Mutations in a nanobody directed at an archaeal HTH domain-containing protein

The target, an HTH domain-containing protein from Candidatus Bathyarchaeota archaeon: MYILRLSDLEKYILRTLSSSDKPLTCIEIARKLGIDGRKIAGKLRALKRLNYVIESDKKYSITHRGRDALLDL

The starting nanobody, numbered sequentially rather than by an antibody scheme: QVQLVESGGGLVQAGGSLRLSCAASGSGIIILPGGWYRQAPGKQRELVATINVLGGAKYADSVKGRFTISRDNAKNTVYLQMNSLKPEDTAVYYCRHNIISGGPFGSYWGQGTQVTVSS

Structure prediction before any mutation:
Amino acid sequence: MYILRLSDLEKYILRTLSSSDKPLTCIEIARKLGIDGRKIAGKLRALKRLNYVIESDKKYSITHRGRDALLDL
Amino acid sequence: QVQLVESGGGLVQAGGSLRLSCAASGSGIIILPGGWYRQAPGKQRELVATINVLGGAKYADSVKGRFTISRDNAKNTVYLQMNSLKPEDTAVYYCRHNIISGGPFGSYWGQGTQVTVSS
């Protein structure tokens, strides 16, 4: 059984994107979570490498794999 | 239906302490960033303290060192510990939070709790 190694902040980012009606910028995510934008940017890069989020025009959306990762937690 | 409910207000002498609570109702609730605001009669509502999703806090200069904001995610509750209270702290205190409740985001305010500090 595989165990996902997502940090608490990565989980909050995925939940934020999953609950959003629209793609969000890094700054919008940072404001919603009250976390420094540089820290959010770092986590978004990691989530993108895992294919849990996609980026288009500086906006981020959760993928099907990202939603599945939330269910496994 | 999600609601934020403040409690813990009341009458206290200067130098005293009160602990305010802001509890979120509903199942599947995740409290996101928000905080406490206050409004004295005839004044604008002002920010008192904020707390982020990781527990990081910020304070207005007027309360720094005397007030502490904290969160208990298991109880879906945010607290404001108010020490060394002064008459100028007299106000209605409101909590405000963004909340995930198994659906889209909501931004919610409580109805307020009165804090009165007598000299």
């Amino acid at each position: 059984m595989y165990i996902l190694r997502l940090s608490d902040l990565e989980k909050y980012i995925l939940r934020t994107l999953s609950s959003s009606d629209k793609p969000l910028t890094c700054i919008e995510i940072a404001r919603k979570l009250g976390i420094d934008g540089r820290k959010i940017a770092g986590k978004l890069r990691a989530l993108k490498r895992l294919n849990y989020v996609i980026e288009s025009d500086k906006k981020y959306s959760i993928t099907h794999r990202g939603r599945d990762a939330l269910l496994d937690l | 239906q999600v609601q934020l409910v403040e409690s813990g207000g009341g009458l206290v002498q200067a130098g005293g302490s009160l602990r305010l609570s802001c509890a979120a109702s509903g199942s599947g609730i995740i409290i996101l960033p928000g905080g406490w605001y206050r409004q004295a009669p005839g004044k604008q509502r002002e920010l008192v303290a904020t707390i982020n999703v990781l527990g990081g806090a910020k304070y207005a200069d007027s309360v720094k060192g005397r007030f502490t904001i904290s969160r208990d995610n298991a109880k879906n509750t945010v607290y404001l510990q108010m020490n060394s209270l002064k008459p100028e702290d007299t106000a209605v205190y409101y909590c405000r939070h963004n909340i995930i409740s198994g659906g889209p985001f909501g931004s919610y305010w409580g109805q307020g709790t009165q804090v009165t500090v007598s000299s």

All structures and mutational effects described here come from comparing computed models, not from measurement.

The first variant is Leu32Glu/Leu54Gln. Binder Leu32, in CDR1, grazes target Tyr12, Lys32 and Leu33, while Leu54, in CDR2, packs against target Ile35. Predicted affinity stands below that of the parent, the best design so far. No reliable pose emerges. Polar groups may suit these largely nonpolar surroundings poorly, but the two effects cannot be separated.

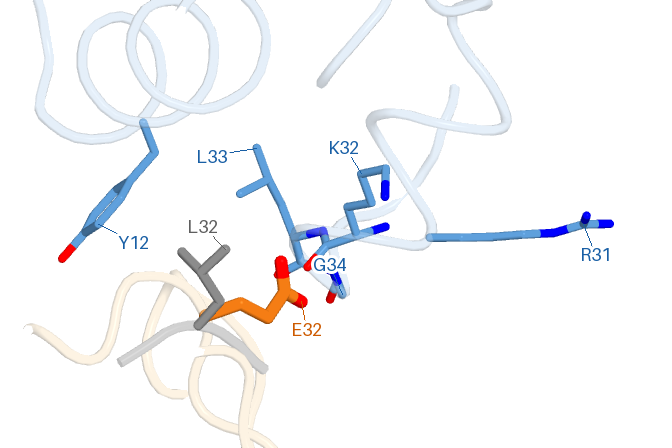
Leu32Glu overlaid on the parent's pose near target Tyr12, Lys32 and Leu33, with the old side chain gray, the new one orange and target residues blue. The close-ups each come from a single predicted structure, whose polar contacts are dashed; the text follows the consensus of the predictions, so the two can differ.

Gly56Thr alters a CDR2 residue with no consistent target contact. Neither parent nor variant is predicted to be the better binder. Threonine also makes no lasting contact, which probably explains the tolerance.

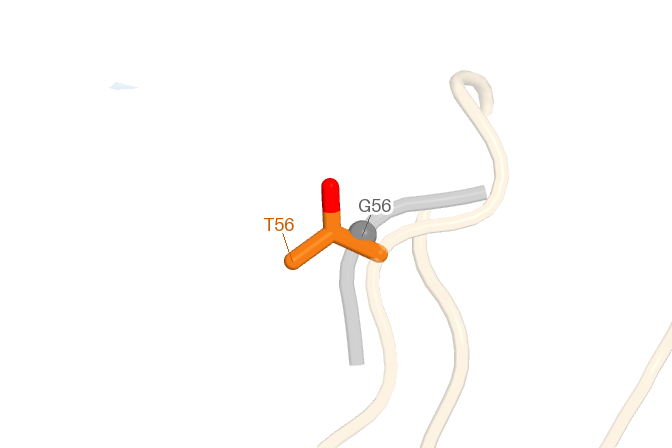
Gly56Thr, with no target residue close enough to draw.

Gly28Asp changes a CDR1 residue that likewise lacks a stable contact. The variant shows essentially no change in computed affinity. Asp28 forms a salt bridge with target Arg15, and binder Leu54 gains packing on target Tyr12. An exposed ion pair may barely repay the cost of displacing water, and Gly28 is retained.

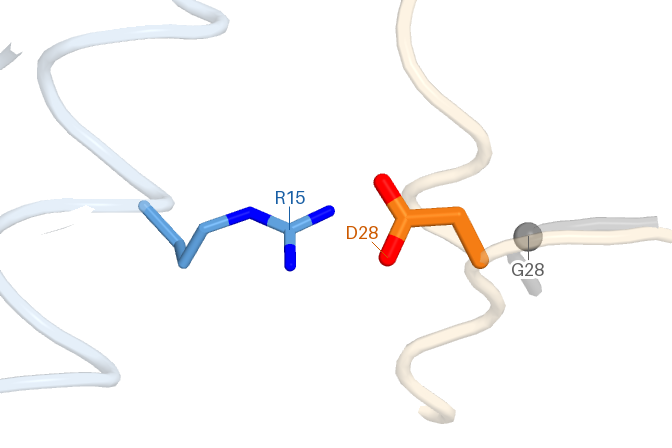
Gly28Asp with target Arg15.

In Pro33Thr/Asn52Val, the CDR1 proline rests on target Lys32, Leu33 and Gly34. The CDR2 asparagine touches target Gly34 and Ile35 and hydrogen-bonds to the Gly34 backbone. Set against the parent, the variant is a weaker predicted binder. It cannot be placed with confidence. Valine cannot supply that side-chain hydrogen bond, although either mutation could be responsible.

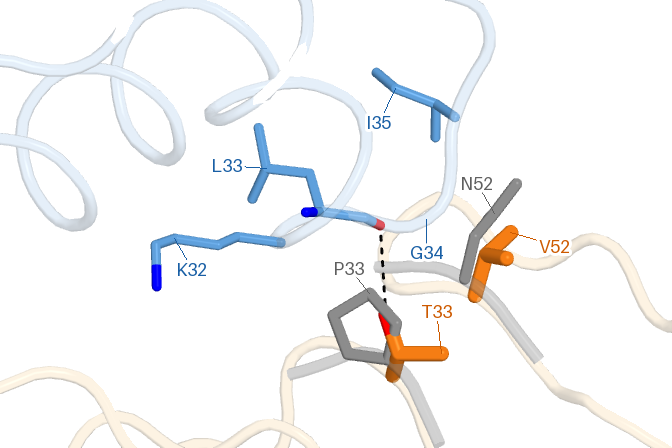
Pro33Thr/Asn52Val with target Lys32, Leu33, Gly34 and Ile35.

Gly103Ala adds a methyl group to a CDR3 residue that only brushes target Ser19. Modelled affinity stays about level with the parent's. Alanine holds no steady contact, suggesting a peripheral position.

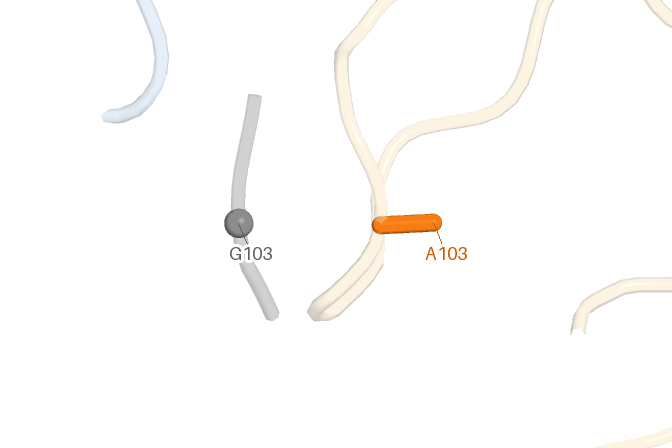
Gly103Ala, with the old binder overlaid on the new pose and no target residue close enough to draw.

Asn98Glu replaces a CDR3 residue in marginal contact with target Lys32. Of the two designs, the variant is the better predicted binder, and it becomes the parent. Glu98 packs against the lysine and forms a salt bridge with it, while binder Leu54 gains contact with target Tyr12. The longer, negatively charged side chain plausibly provides both reach and a complementary charge.

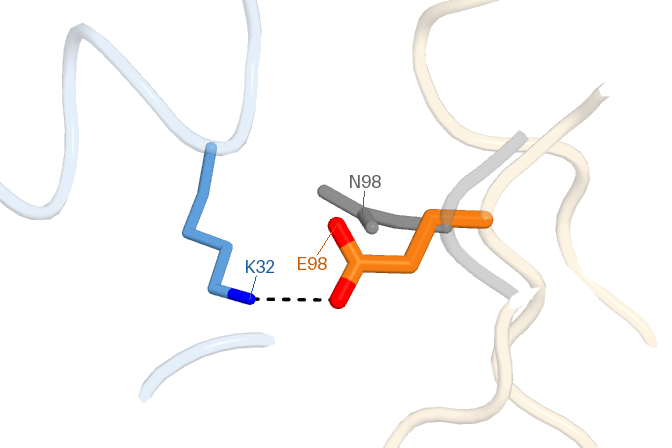
Asn98Glu with target Lys32.

Leu54Asn changes the leucine now lying against target Tyr12 and Ile35. The result is a large loss in predicted affinity. The model finds no dependable pose, probably because a polar amide is a poor substitute for leucine on this hydrophobic patch.

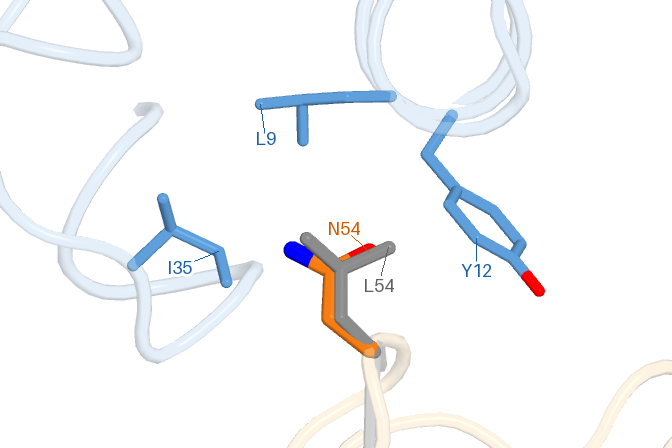
Leu54Asn overlaid on the parent's pose, with target Leu9, Tyr12 and Ile35.

Asn52Asp/Ile100Thr alters the asparagine bonded to the target Gly34 backbone and a CDR3 isoleucine that leans on target Arg15. This variant is expected to bind far more weakly than the parent. Its placement is uncertain. Aspartate loses the amide's hydrogen-bond donor and threonine offers less nonpolar surface, so either could contribute.

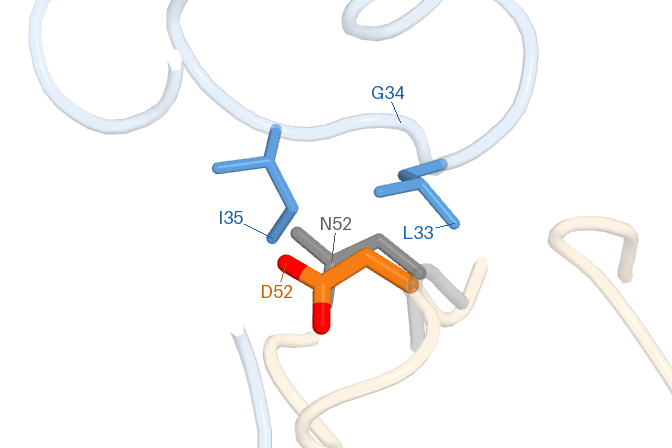
Asn52Asp with target Leu33, Gly34 and Ile35.

Pro33Ala removes the proline ring, which in this parent contacts target Lys32 and Leu33. Predicted affinity stands far above the parent's, and the mutation is carried forward. Ala33 makes a backbone-to-backbone hydrogen bond with target Lys32 and packs on Leu33, and binder Leu32 settles against both. Unlike proline, alanine has a backbone NH to donate, which may explain the gain. It comes despite the loss of Ile30 packing and an Asn73 hydrogen bond, both with target Tyr12, and of the bond from Asn52 to target Gly34.

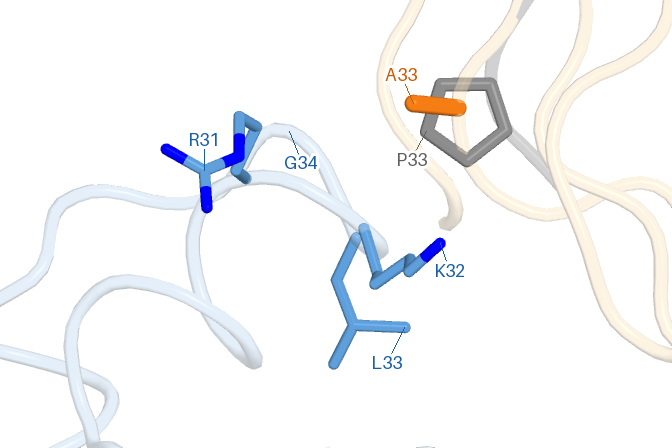
Pro33Ala with target Arg31, Lys32, Leu33 and Gly34.

Leu32Arg puts a long cationic side chain where leucine packs on target Lys32 and Leu33. The parent is by far the better binder in the model. Arg32 hydrogen-bonds to the backbone of target Arg31 and Lys32 and still touches Leu33, but the pose shifts. Binder Ile29 and Ile30 gain contacts, whereas Ala33 loses its backbone bond and packing. Accommodating arginine appears to cost more than its new bonds return.

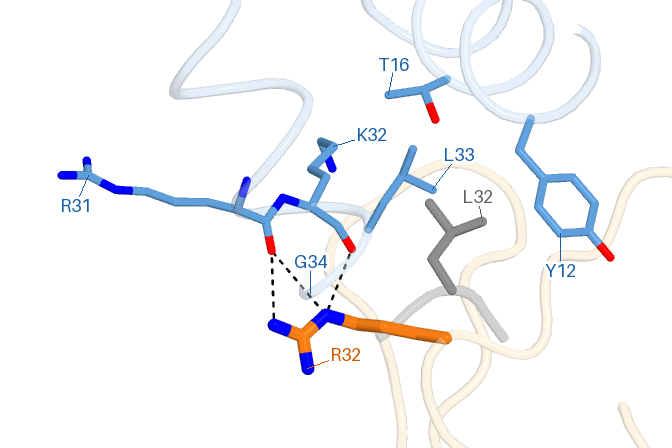
Leu32Arg with target Tyr12, Arg31, Lys32 and Leu33.

Ile30Leu/Glu98Val combines a change in CDR1, where isoleucine lightly touches target Tyr12 and Arg15, with replacement of the glutamate paired with target Lys32. Computed affinity falls sharply. Leu30 packs on target Tyr12, but Val98 scarcely reaches the lysine, and binder Leu32 and Ala33 lose some packing. Losing the glutamate is a plausible cause, although this variant does not isolate it.

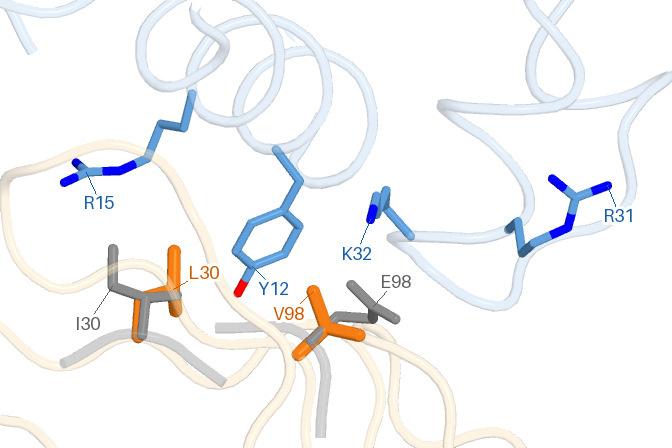
Ile30Leu/Glu98Val with target Tyr12, Arg15, Arg31 and Lys32.

Ile100Met exchanges a branched residue, here contacting target Arg15 and Ser19, for a flexible, unbranched one. Relative to the parent, the variant is a weaker predicted binder. Met100 keeps only the Arg15 contact, suggesting that isoleucine's compact shape fits this end of the target helix better.

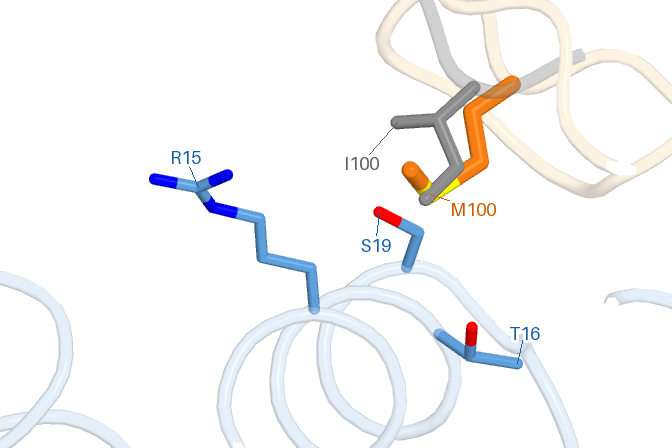
Ile100Met with target Arg15, Thr16 and Ser19.

Leu54Ile moves the branch point of the side chain that spans target Tyr12 and Ile35. Modelled affinity lies far below the parent's. Ile54 retains target Ile35 but loses Tyr12. Hydrophobicity alone therefore seems insufficient, and leucine's shape may be needed to reach both.

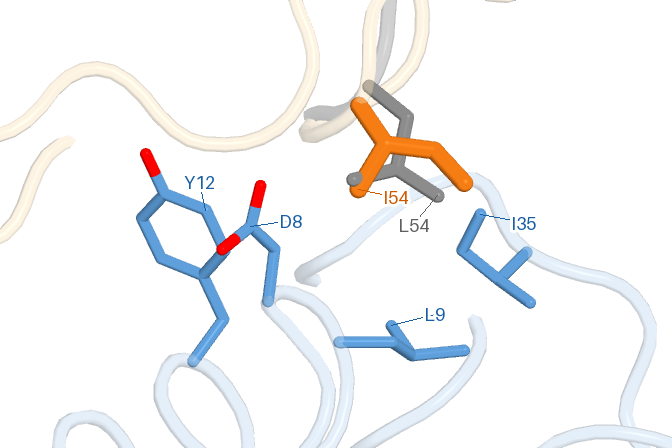
Leu54Ile with target Asp8, Leu9, Tyr12 and Ile35.

Phe105Tyr adds a hydroxyl to the CDR3 ring that sits against target Thr16, Ser19 and Lys32. Of the two, the parent is predicted to bind better. Tyr105 forms a backbone-to-backbone hydrogen bond with target Ser19 and packs on Ser20, Leu24 and Lys32, leaving Thr16. These contacts do not readily explain the decline.

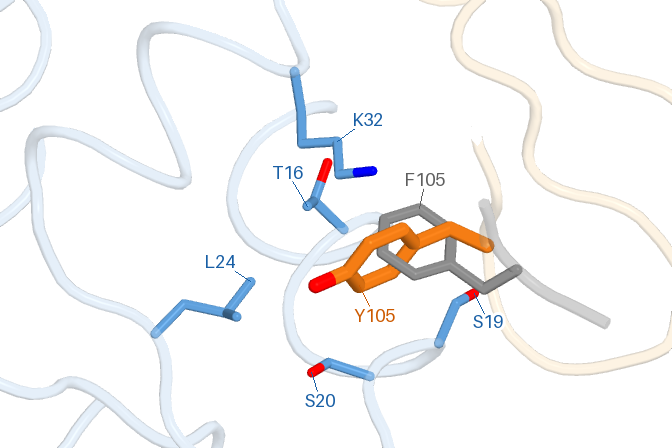
Phe105Tyr with target Thr16, Ser19, Ser20, Leu24 and Lys32.

Phe105Pro replaces the same aromatic ring with a backbone-constraining residue. The model indicates a large loss of affinity. No trustworthy pose is obtained. Proline may distort CDR3, and it has little reach toward the surface that phenylalanine covers.

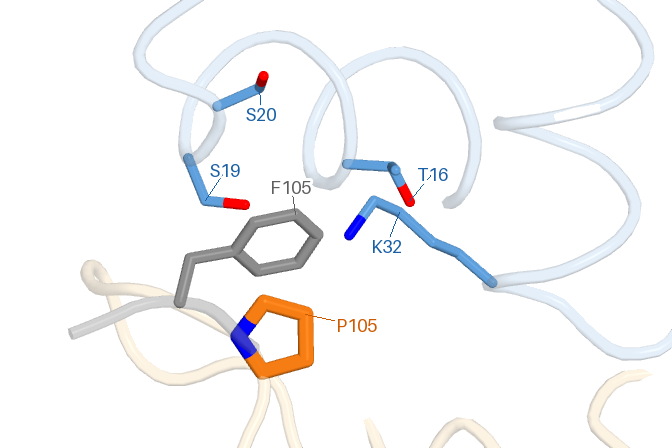
Phe105Pro with target Thr16, Ser19, Ser20 and Lys32.

Leu32Asp introduces a short acid in place of the leucine on target Lys32 and Leu33. The variant is expected to bind more weakly than the parent. Asp32 packs against and hydrogen-bonds to target Tyr12 rather than pairing with the lysine. Binder Asn52 regains its bond to target Gly34, but Leu54 trades target Tyr12 for Asp8 and Leu9. As with arginine, Ala33 loses its backbone bond and packing, which may underlie both results.

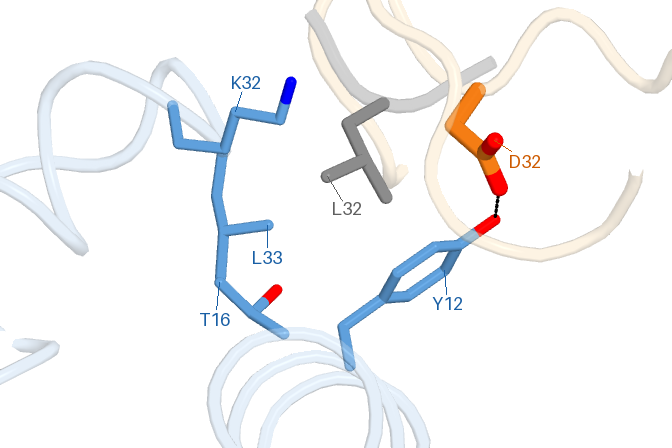
Leu32Asp with target Tyr12, Thr16, Lys32 and Leu33.

Leu32Tyr/Phe105Glu changes two residues that both contact target Lys32, the leucine also touching target Leu33 and the phenylalanine target Thr16 and Ser19. Predicted affinity stands far below the parent's. The complex has no well-defined pose. Added bulk at binder position 32, charge at 105, or both could be the cause.

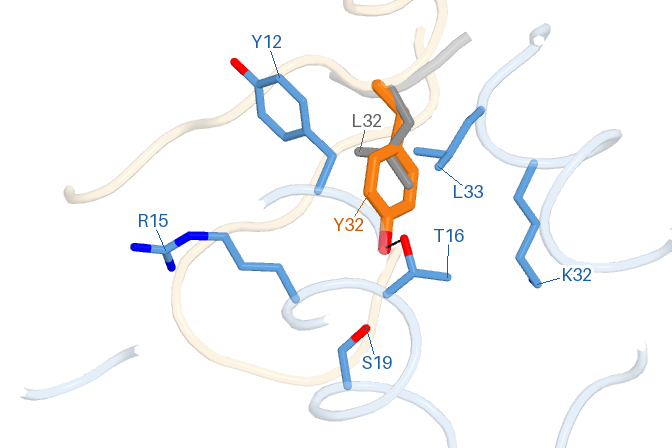
Leu32Tyr with target Tyr12, Arg15, Thr16, Ser19, Lys32 and Leu33.

Leu54Asp places a carboxylate where leucine meets target Tyr12 and Ile35. The parent is much the better predicted binder. As with asparagine, the model cannot settle on a pose. Burying a charge against this patch is probably costly, and nearby target Asp8 may add repulsion.

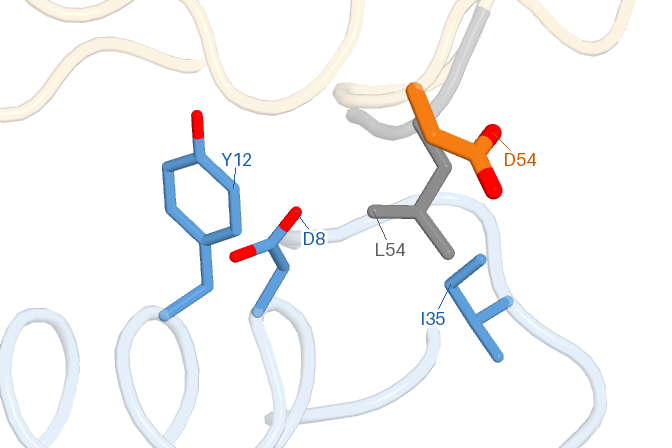
Leu54Asp overlaid on the parent's pose, with target Asp8, Tyr12 and Ile35.

Leu32Gly/Phe105Leu removes the side chain lying on target Lys32 and Leu33 and shrinks the one on target Thr16, Ser19 and Lys32. The variant shows a gain in computed affinity and is adopted. Gly32 only skims the target, while Leu105 packs on target Ser19, Ser20 and Lys32. Binder Ile30 regains target Tyr12, and Ile100 leaves target Arg15 for Lys32 and a backbone hydrogen bond to Ser19. The Glu98 salt bridge and Ala33 packing on target Leu33 are lost. Smaller residues may let the loops reseat, but neither mutation can be credited alone.

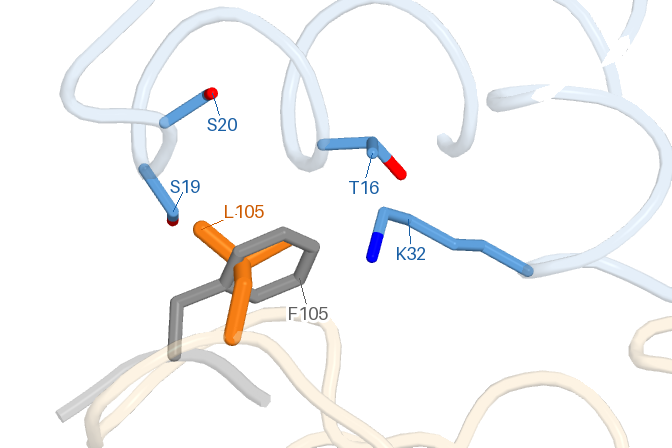
Phe105Leu with target Thr16, Ser19, Ser20 and Lys32.

The best design overall is thus Leu32Gly/Pro33Ala/Asn98Glu/Phe105Leu, which has a confidently modelled interface and is predicted to bind far better than the starting nanobody.

Its sequence: QVQLVESGGGLVQAGGSLRLSCAASGSGIIIGAGGWYRQAPGKQRELVATINVLGGAKYADSVKGRFTISRDNAKNTVYLQMNSLKPEDTAVYYCRHEIISGGPLGSYWGQGTQVTVSS

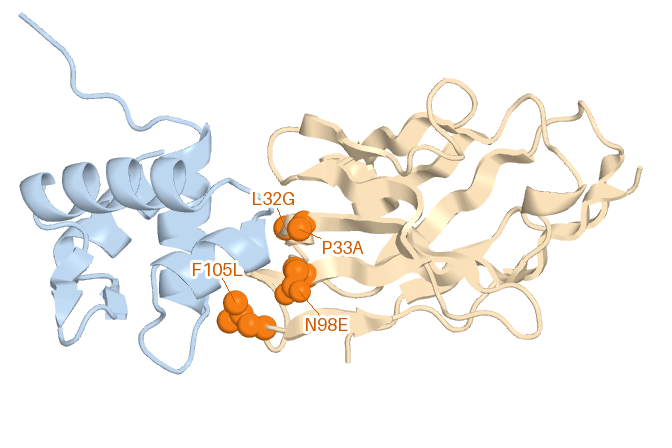
The final complex, with the target pale blue, the binder pale orange and side chains that differ from the start as orange spheres.

The predictions favor a binder that covers the target's hydrophobic Tyr12, Leu33 and Ile35 while surrounding its Lys32. Binder Val53 packs on all three hydrophobic residues and bonds to the Leu33 backbone, flanked by Asn52 on target Gly34 and Ile35 and by Ile30 on target Tyr12 and Arg15. Binder position 54 prefers leucine to isoleucine, asparagine or aspartate. Position 33 favors alanine over proline, apparently for its backbone bond to target Lys32. Glutamate is preferred at 98, where it still packs on that lysine even without the salt bridge.

Near target Ser19, where binder Ser101 adds a hydrogen bond, the models favor compact aliphatic residues: isoleucine at 100 and leucine at 105, the latter tested only together with Gly32. They disfavor methionine at 100, tyrosine or proline at 105, and charged side chains at binder position 32. The changes tried at 28, 56 and 103 make little difference, and an added polar contact does not by itself imply tighter predicted binding.